User: A strand tyrosine sits amid the binding site on this target, a DUF4326 domain-containing protein from Actinomycetes. How does the minibinder meet it?

Target: MLTHPTRIQRRRTAGWTAPLDTQGQRPVYVGRPTRWGNPWAVTETSSGHWTITRDWRGGWDAGPVYATTSDEARRSAVGLYREWLTANPDLARRVRDLAGRDLACWCPLPEPGQPDHCHAAVLLDLANTPAPAAG

Starting binder: MKRKEEVEKFMERIVLLGYEEMRRDGIPFTFLILNEYSHKKFRKYKHLMSDVDEEELQFILTMAQKEFYDENT

Predicted complex (target, then binder):
């Protein structure tokens, strides 16, 4: 790839527009309700725990996953997303269509050097991972 | 305290039942699928723990799922 694609945070501020990449392309929005949206939502409970629930695109067999911190909950939601995406071969094949493109969602960006607990990070990784070398 | 240990052992059993059915179905072992199968068993048997708050039951189930997954991956 000629550029290193990044994750873009969409902002709600008046006048905000998405930055273009070095090729002059807009980032691809990967949040809900696109096919890329994360089916899991993270919510703080009244007891101070955190729940990760699949509240979009089916999931009537699934139950909540609990966490004690917001970081644990966000990390869990990303892990569930990765498993879900890779278990859906039709969608997983289409991830390659995202290669080389910046990806946008609403999630806050991580501090420098910290992991990005956003489903878009899974998409970036999978779309831009080269095929293993033969030998 | 003693009741908490009973709920924990109950949830270990729930997770194991879910895992065993998942194995019989030939499904790859992932946390996502373990969650689905164990919750199916939880819904079937949770009436046996009706004296305990459901949020507490579900939290303990999550802990049992995570422990089982970590021990078996």
């Amino acid at each position: 790839m000629l550029t290193h694609p990044t994750r873009i945070q969409r902002r709600r501020t008046a006048g905000w527009t998405a930055p273009l990449d070095t090729q002059g392309q807009r980032p691809v929005y990967v949040g809900r309700p696109t096919r890329w949206g994360n089916p899991w939502a993270v919510t703080e409970t009244s007891s101070g725990h955190w729940t990760i629930t699949r509240d979009w695109r089916g999931g009537w067999d699934a139950g909540p996953v609990y966490a004690t911190t917001s970081d644990e909950a966000r990390r869990s939601a990303v892990g569930l997303y990765r498993e879900w995406l890779t278990a859906n071969p039709d969608l997983a094949r289409r991830v390659r269509d995202l290669a080389g493109r910046d990806l946008a969602c609403w999630c806050p960006l991580p501090e420098p050097g910290q992991p990005d607990h956003c489903h878009a990070a899974v998409l970036l990784d999978l779309a831009n991972t080269p095929a293993p070398a033969a030998g | 305290m003693k009741r908490k240990e009973e709920v924990e052992k109950f949830m270990e059993r729930i997770v194991l039942l879910g895992y065993e059915e998942m194995r019989r179905d030939g499904i790859p072992f992932t946390f996502l699928i373990l969650n689905e199968y164990s919750h199916k068993k939880f819904r079937k048997y949770k009436h046996l723990m009706s004296d305990v708050d459901e949020e507490e039951l579900q939290f303990i189930l999550t802990m049992a799922q995570k422990e089982f997954y970590d021990e078996n991956t």

Advisor: All structures and binding effects here are computed, not measured. That tyrosine is the target's Tyr66, and the binder's third helix lies along it, touching it with Glu55, Gln58, Phe59, Thr62 and Lys66. The binder's second helix follows the target from Asp61 to Val65 and also reaches a patch formed by Trp40, Leu80, Glu83 and Trp84. Each mutant is made from the incumbent, the best binder so far, and compared with it.

User: What does Phe31Arg do?

Advisor: Phe31, in the binder's second helix, rests against target Val65, and its backbone hydrogen-bonds to target Glu83. Predicted affinity falls sharply, and the mutant has no reliable placement on the target. A charged side chain probably substitutes poorly for a ring against nonpolar valine.

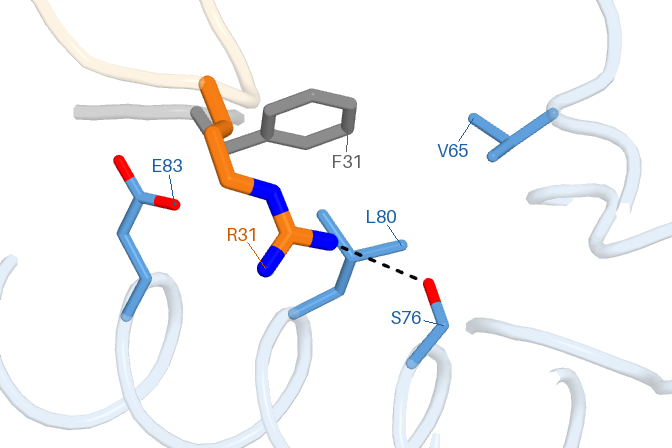
Phe31Arg near target Val65, Leu80 and Glu83, with the old side chain gray, the new one orange and target residues blue. In every panel, a dashed line is a polar contact in that particular model; only those that persist from model to model count as bonds in the text.

User: And Glu36Leu+Thr62Leu?

Advisor: Binder Glu36, in the second helix, touches target Ala62, while binder Thr62 lies against target Tyr66 and hydrogen-bonds to its backbone. This is a far poorer predicted binder, with no dependable bound structure. Leucine lacks threonine's hydroxyl, which may matter, but either edit could be responsible.

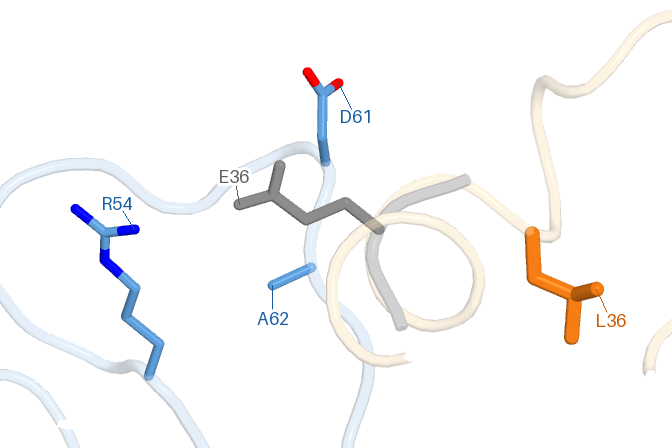
Glu36Leu, overlaid on the incumbent's pose, near target Arg54, Asp61 and Ala62.

User: What about His39Arg?

Advisor: His39, in the second helix, sits against target Gly63 and Pro64 and hydrogen-bonds to the proline's backbone. The modelled interaction gets much weaker. Arginine still touches Gly63 but bonds to the backbone of target Ala62 instead. Binder Arg43 also loses its bond to target Asp61, and binder Gln58 leaves Pro64. The longer side chain seems to disturb the fit along this loop.

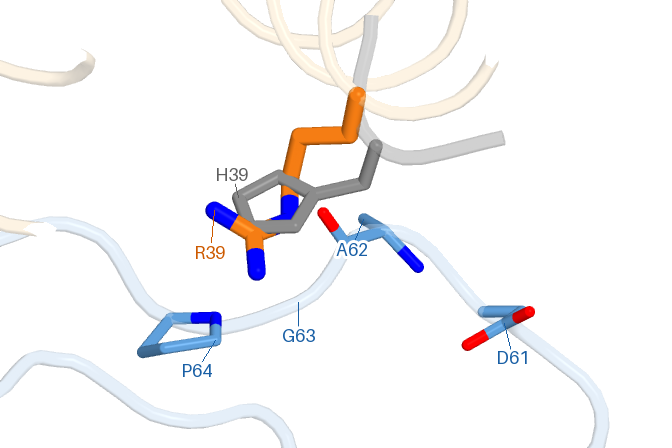
His39Arg beside target Asp61, Ala62, Gly63 and Pro64.

User: How does Gln58Glu+Lys66Arg fare?

Advisor: Binder Gln58 contacts target Pro64 and Tyr66. Binder Lys66 bonds to that tyrosine's backbone and forms a salt bridge with target Glu72. Predicted affinity rises, and this mutant becomes the incumbent. Those contacts persist, while Glu58 adds a hydrogen bond to Tyr66 and Arg66 adds one to target Ser76. A carboxylate is a good acceptor, and arginine can donate in several directions, so either edit or both may contribute.

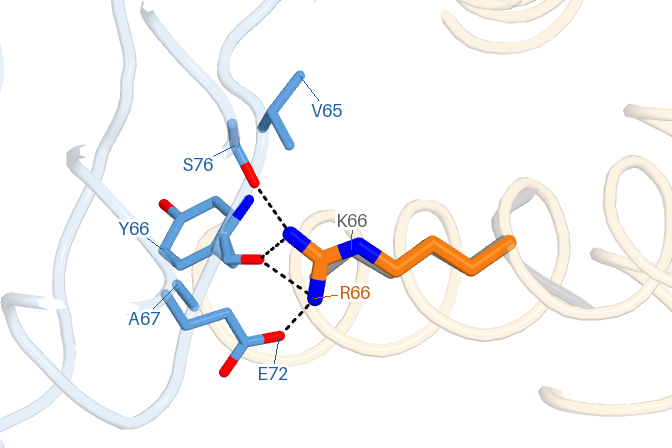
Lys66Arg with target Tyr66, Glu72 and Ser76.

User: What happens with His39Asn+Glu56Ile?

Advisor: In the incumbent, His39 touches target Gly63 and bonds to the backbone of Pro64. Glu56, in the third helix, has no lasting contact with the target. The pair is predicted to be strongly deleterious, and the binder's position becomes uncertain. Asparagine may be too short to replace histidine, though an effect of isoleucine on the helix cannot be excluded.

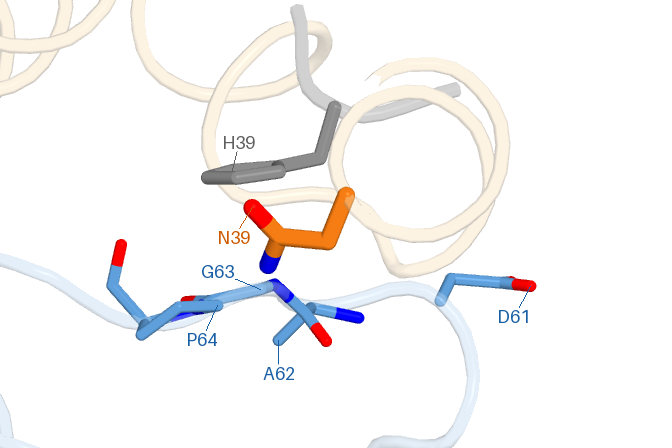
His39Asn, superimposed on the incumbent's pose, beside target Gly63 and Pro64.

User: And Asn35Trp+Arg66Glu?

Advisor: Asn35, in the second helix, only grazes the target from Ala62 to Val65. Binder Arg66 engages target Tyr66, Glu72 and Ser76. Predicted affinity decreases greatly, with no trustworthy complex to inspect. Tryptophan could crowd the loop, and glutamate would bring a negative charge toward Glu72, but their effects cannot be separated.

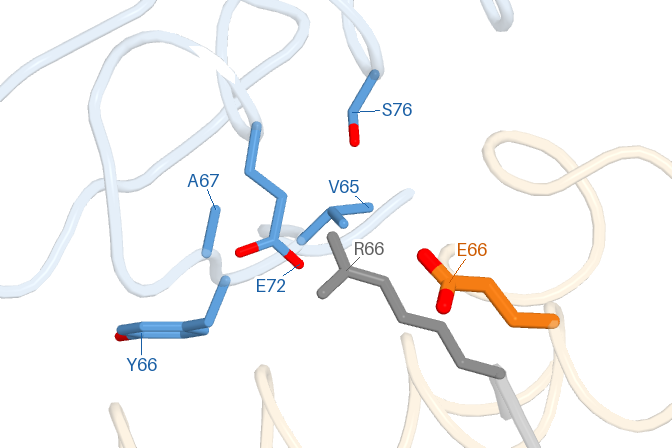
Arg66Glu, overlaid on the incumbent's pose, near target Tyr66, Glu72 and Ser76.

User: What about Asn35Ile+Arg66Asn at the same positions?

Advisor: These replace the same light touch on the target loop and the same bonds to target Tyr66, Glu72 and Ser76. The result is a much poorer predicted binder that finds no clear placement. Asparagine lacks arginine's reach and charge, and branched isoleucine may sit badly against the loop. This mutant alone cannot apportion the loss.

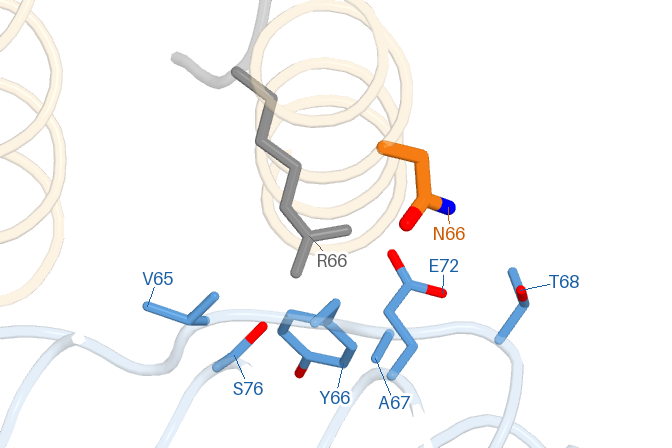
Arg66Asn, placed in the incumbent's pose, with target Tyr66, Glu72 and Ser76.

User: What does Thr62Tyr do?

Advisor: Binder Thr62 nestles against target Tyr66 and bonds to its backbone. The modelled interaction becomes far weaker, and the bound geometry is unresolved. Tyrosine has a hydroxyl too, but carries it beyond a large ring that probably cannot fit so near the strand.

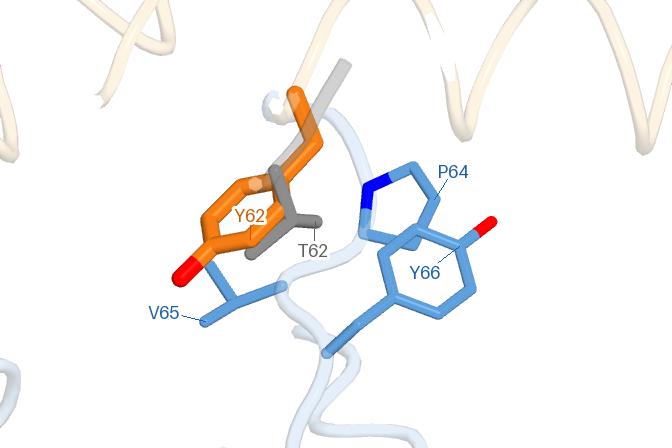
Thr62Tyr beside target Pro64, Val65 and Tyr66.

User: How about Phe59Leu?

Advisor: Phe59, in the third helix, spans target His49, Tyr66 and Thr68. Predicted affinity falls, plainly though not drastically. Of these, leucine reaches only Tyr66. Binder Phe31 loses target Val65, and binder Glu58 loses its bond to Tyr66. New contacts, from binder Asn35 to target Gly63 and binder Glu55 to target Thr45 and His49, do not compensate. The broad ring likely covers this surface better.

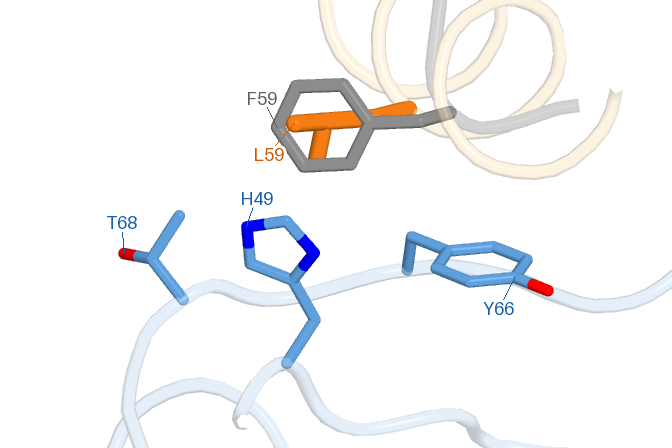
Phe59Leu against target His49, Tyr66 and Thr68.

User: And Asn35Ile alone?

Advisor: Binder Asn35 just brushes the target around Gly63, although it bonds to that glycine's backbone in the starting design. The edit is predicted to be highly deleterious, leaving no credible docked arrangement. Isoleucine here thus suffices for a large loss even with binder Arg66 intact. A small polar side chain may be needed this close to the target's backbone.

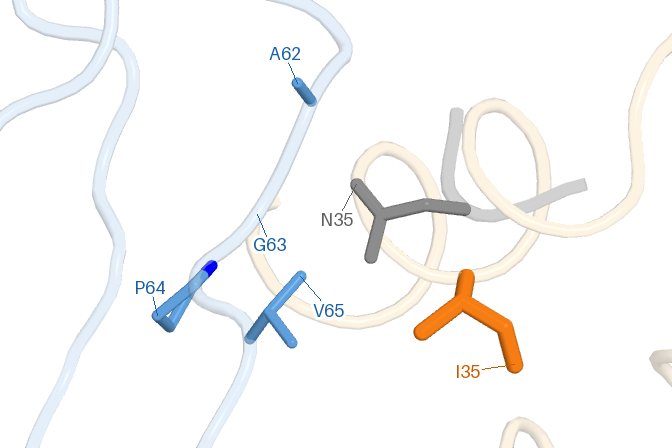
Asn35Ile, overlaid on the incumbent's pose, along target Ala62 to Val65.

User: What comes of Phe59Tyr+Arg66Ala?

Advisor: Binder Phe59 covers target His49, Tyr66 and Thr68, and binder Arg66 links target Tyr66, Glu72 and Ser76. Predicted affinity decreases steeply, and new contacts cannot be read reliably. Alanine cannot make arginine's polar bonds, which is a plausible cause, but the effect of tyrosine's added hydroxyl remains unknown.

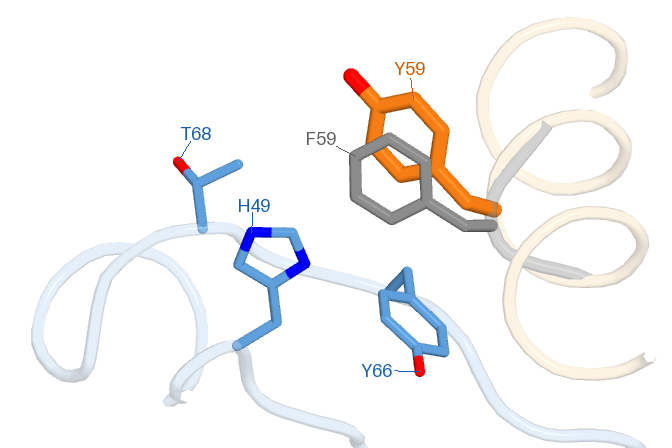
Phe59Tyr near target His49, Tyr66 and Thr68.

User: What about Ile60Thr+Thr62Ser?

Advisor: In the third helix, Ile60 makes no consistent target contact, while Thr62 touches target Tyr66 and bonds to its backbone. The pair is predicted to be about neutral, so the incumbent stays. Thr60 remains uninvolved, and Ser62 keeps both interactions while also touching target Val65. Binder Thr30, Phe31 and Asn35 gain contacts with target Glu83, Leu80 and Gly63, respectively, while binder His39 and Arg66 lose their bonds to target Pro64 and Ser76. A small side chain with a hydroxyl appears sufficient at binder position 62.

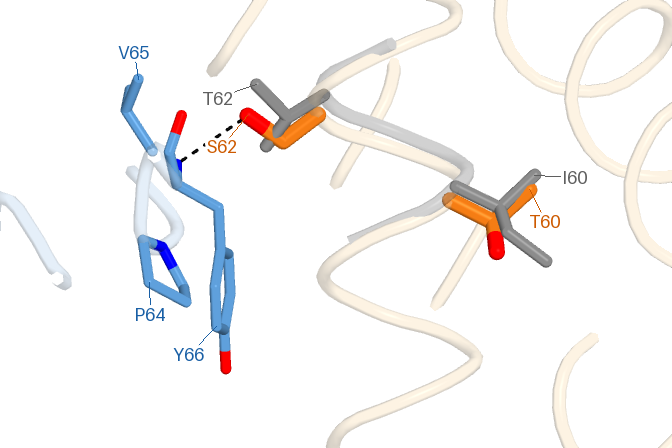
Ile60Thr+Thr62Ser with target Pro64, Val65 and Tyr66.

User: How does Glu58Ile fare?

Advisor: Binder Glu58 lies against target Pro64 and Tyr66 and hydrogen-bonds to the tyrosine. The mutant is a far poorer predicted binder, without a well-defined pose. Both glutamine and glutamate support a modelled complex, suggesting that this position suits a longer, polar side chain over a branched, nonpolar one.

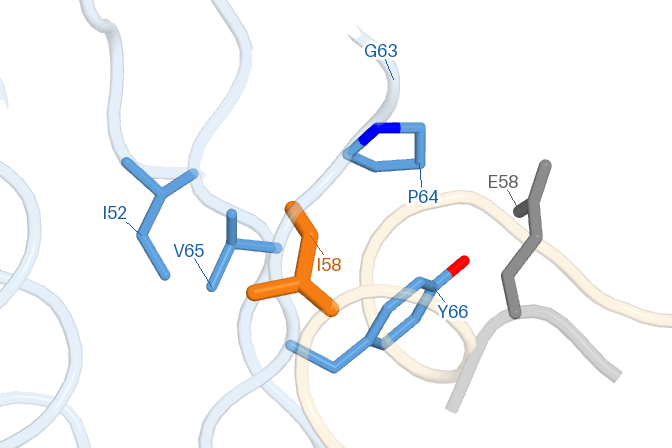
Glu58Ile, superimposed on the incumbent's pose, near target Pro64 and Tyr66.

User: And Phe31Ser+His39Asn?

Advisor: Binder Phe31 meets target Val65 and Glu83, and binder His39 meets target Gly63 and Pro64. The modelled interaction gets much weaker, and no convincing placement emerges. Serine offers little nonpolar surface, and asparagine may miss the loop. Neither edit appears alone, so the cause stays open.

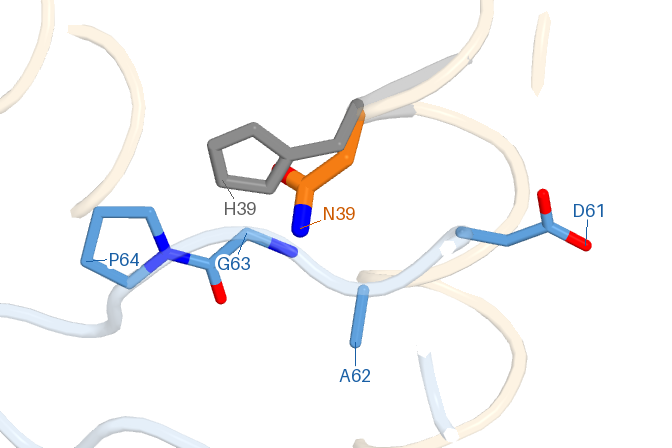
His39Asn, placed in the incumbent's pose, along target Asp61 to Pro64.

User: What does Leu32Met do?

Advisor: Leu32, in the second helix, sits among target Trp40, Leu80, Glu83 and Trp84, its backbone bonded to Glu83. Predicted affinity increases, making this the new incumbent. Methionine keeps the same partners, and binder Asn35 regains its bond to the backbone of target Gly63. The contacts at position 32 do not explain the gain, though flexible, sulfur-bearing methionine may fit the tryptophans more snugly.

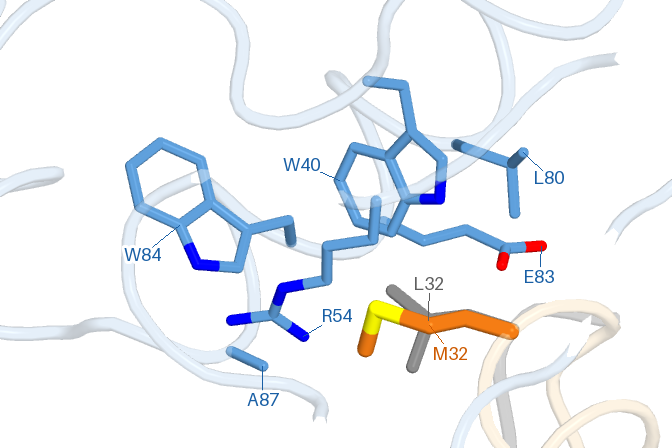
Leu32Met among target Trp40, Leu80, Glu83 and Trp84.

User: What about Met32Leu+Glu36Ala?

Advisor: Binder Met32 occupies that tryptophan patch, while binder Glu36 touches target Ala62 and, in this incumbent, forms a salt bridge with target Arg54. Predicted affinity falls a long way, and the pose becomes unreliable. Leucine merely restores the previous incumbent's residue, so the loss of a defined pose points to Glu36Ala, probably because alanine can neither pair with Arg54 nor fill the same space.

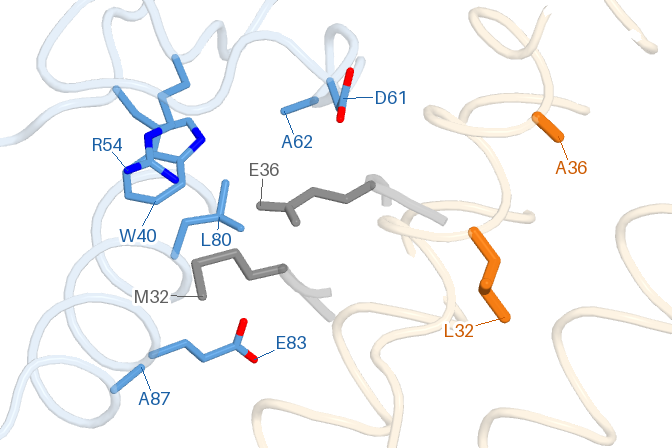
Met32Leu+Glu36Ala, overlaid on the incumbent's pose, near target Trp40, Arg54, Ala62 and Leu80.

User: Which design is best overall?

Advisor: The one carrying Leu32Met+Gln58Glu+Lys66Arg. It is a far better predicted binder than the start, with a confidently modelled interface.

Its sequence: MKRKEEVEKFMERIVLLGYEEMRRDGIPFTFMILNEYSHKKFRKYKHLMSDVDEEELEFILTMAQREFYDENT

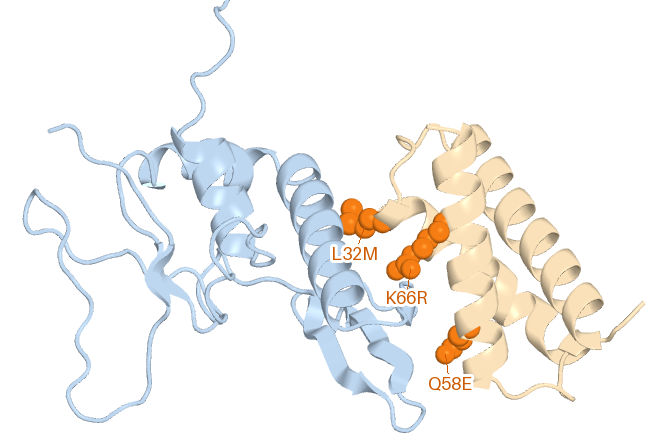
The whole final complex, with the target pale blue, the binder pale orange and side chains that differ from the start as orange spheres.

User: So what does this target want from a binder?

Advisor: On the binder's third helix, the predictions favor surrounding target Tyr66: glutamate at 58 to hydrogen-bond with it, phenylalanine at 59 to cover it and its neighbours, threonine or serine at 62 to reach its backbone, and arginine at 66 to link it with target Glu72 and Ser76. The gain from Glu58 and Arg66 is seen only as a pair.

On the second helix, they favor phenylalanine at 31 against target Val65, and methionine over leucine at 32 in the tryptophan patch. Asparagine at 35 and histidine at 39 bond to the target loop's backbone, and glutamate at 36 pairs with target Arg54.

They disfavor arginine at binder positions 31 or 39, isoleucine at 35 or 58, leucine at 59, alanine at 36 and bulk at 62. Replacing Arg66 also looks risky, though that evidence comes only from paired edits. Overall, the predictions favor conservative edits that preserve the close polar fit along the target's backbone.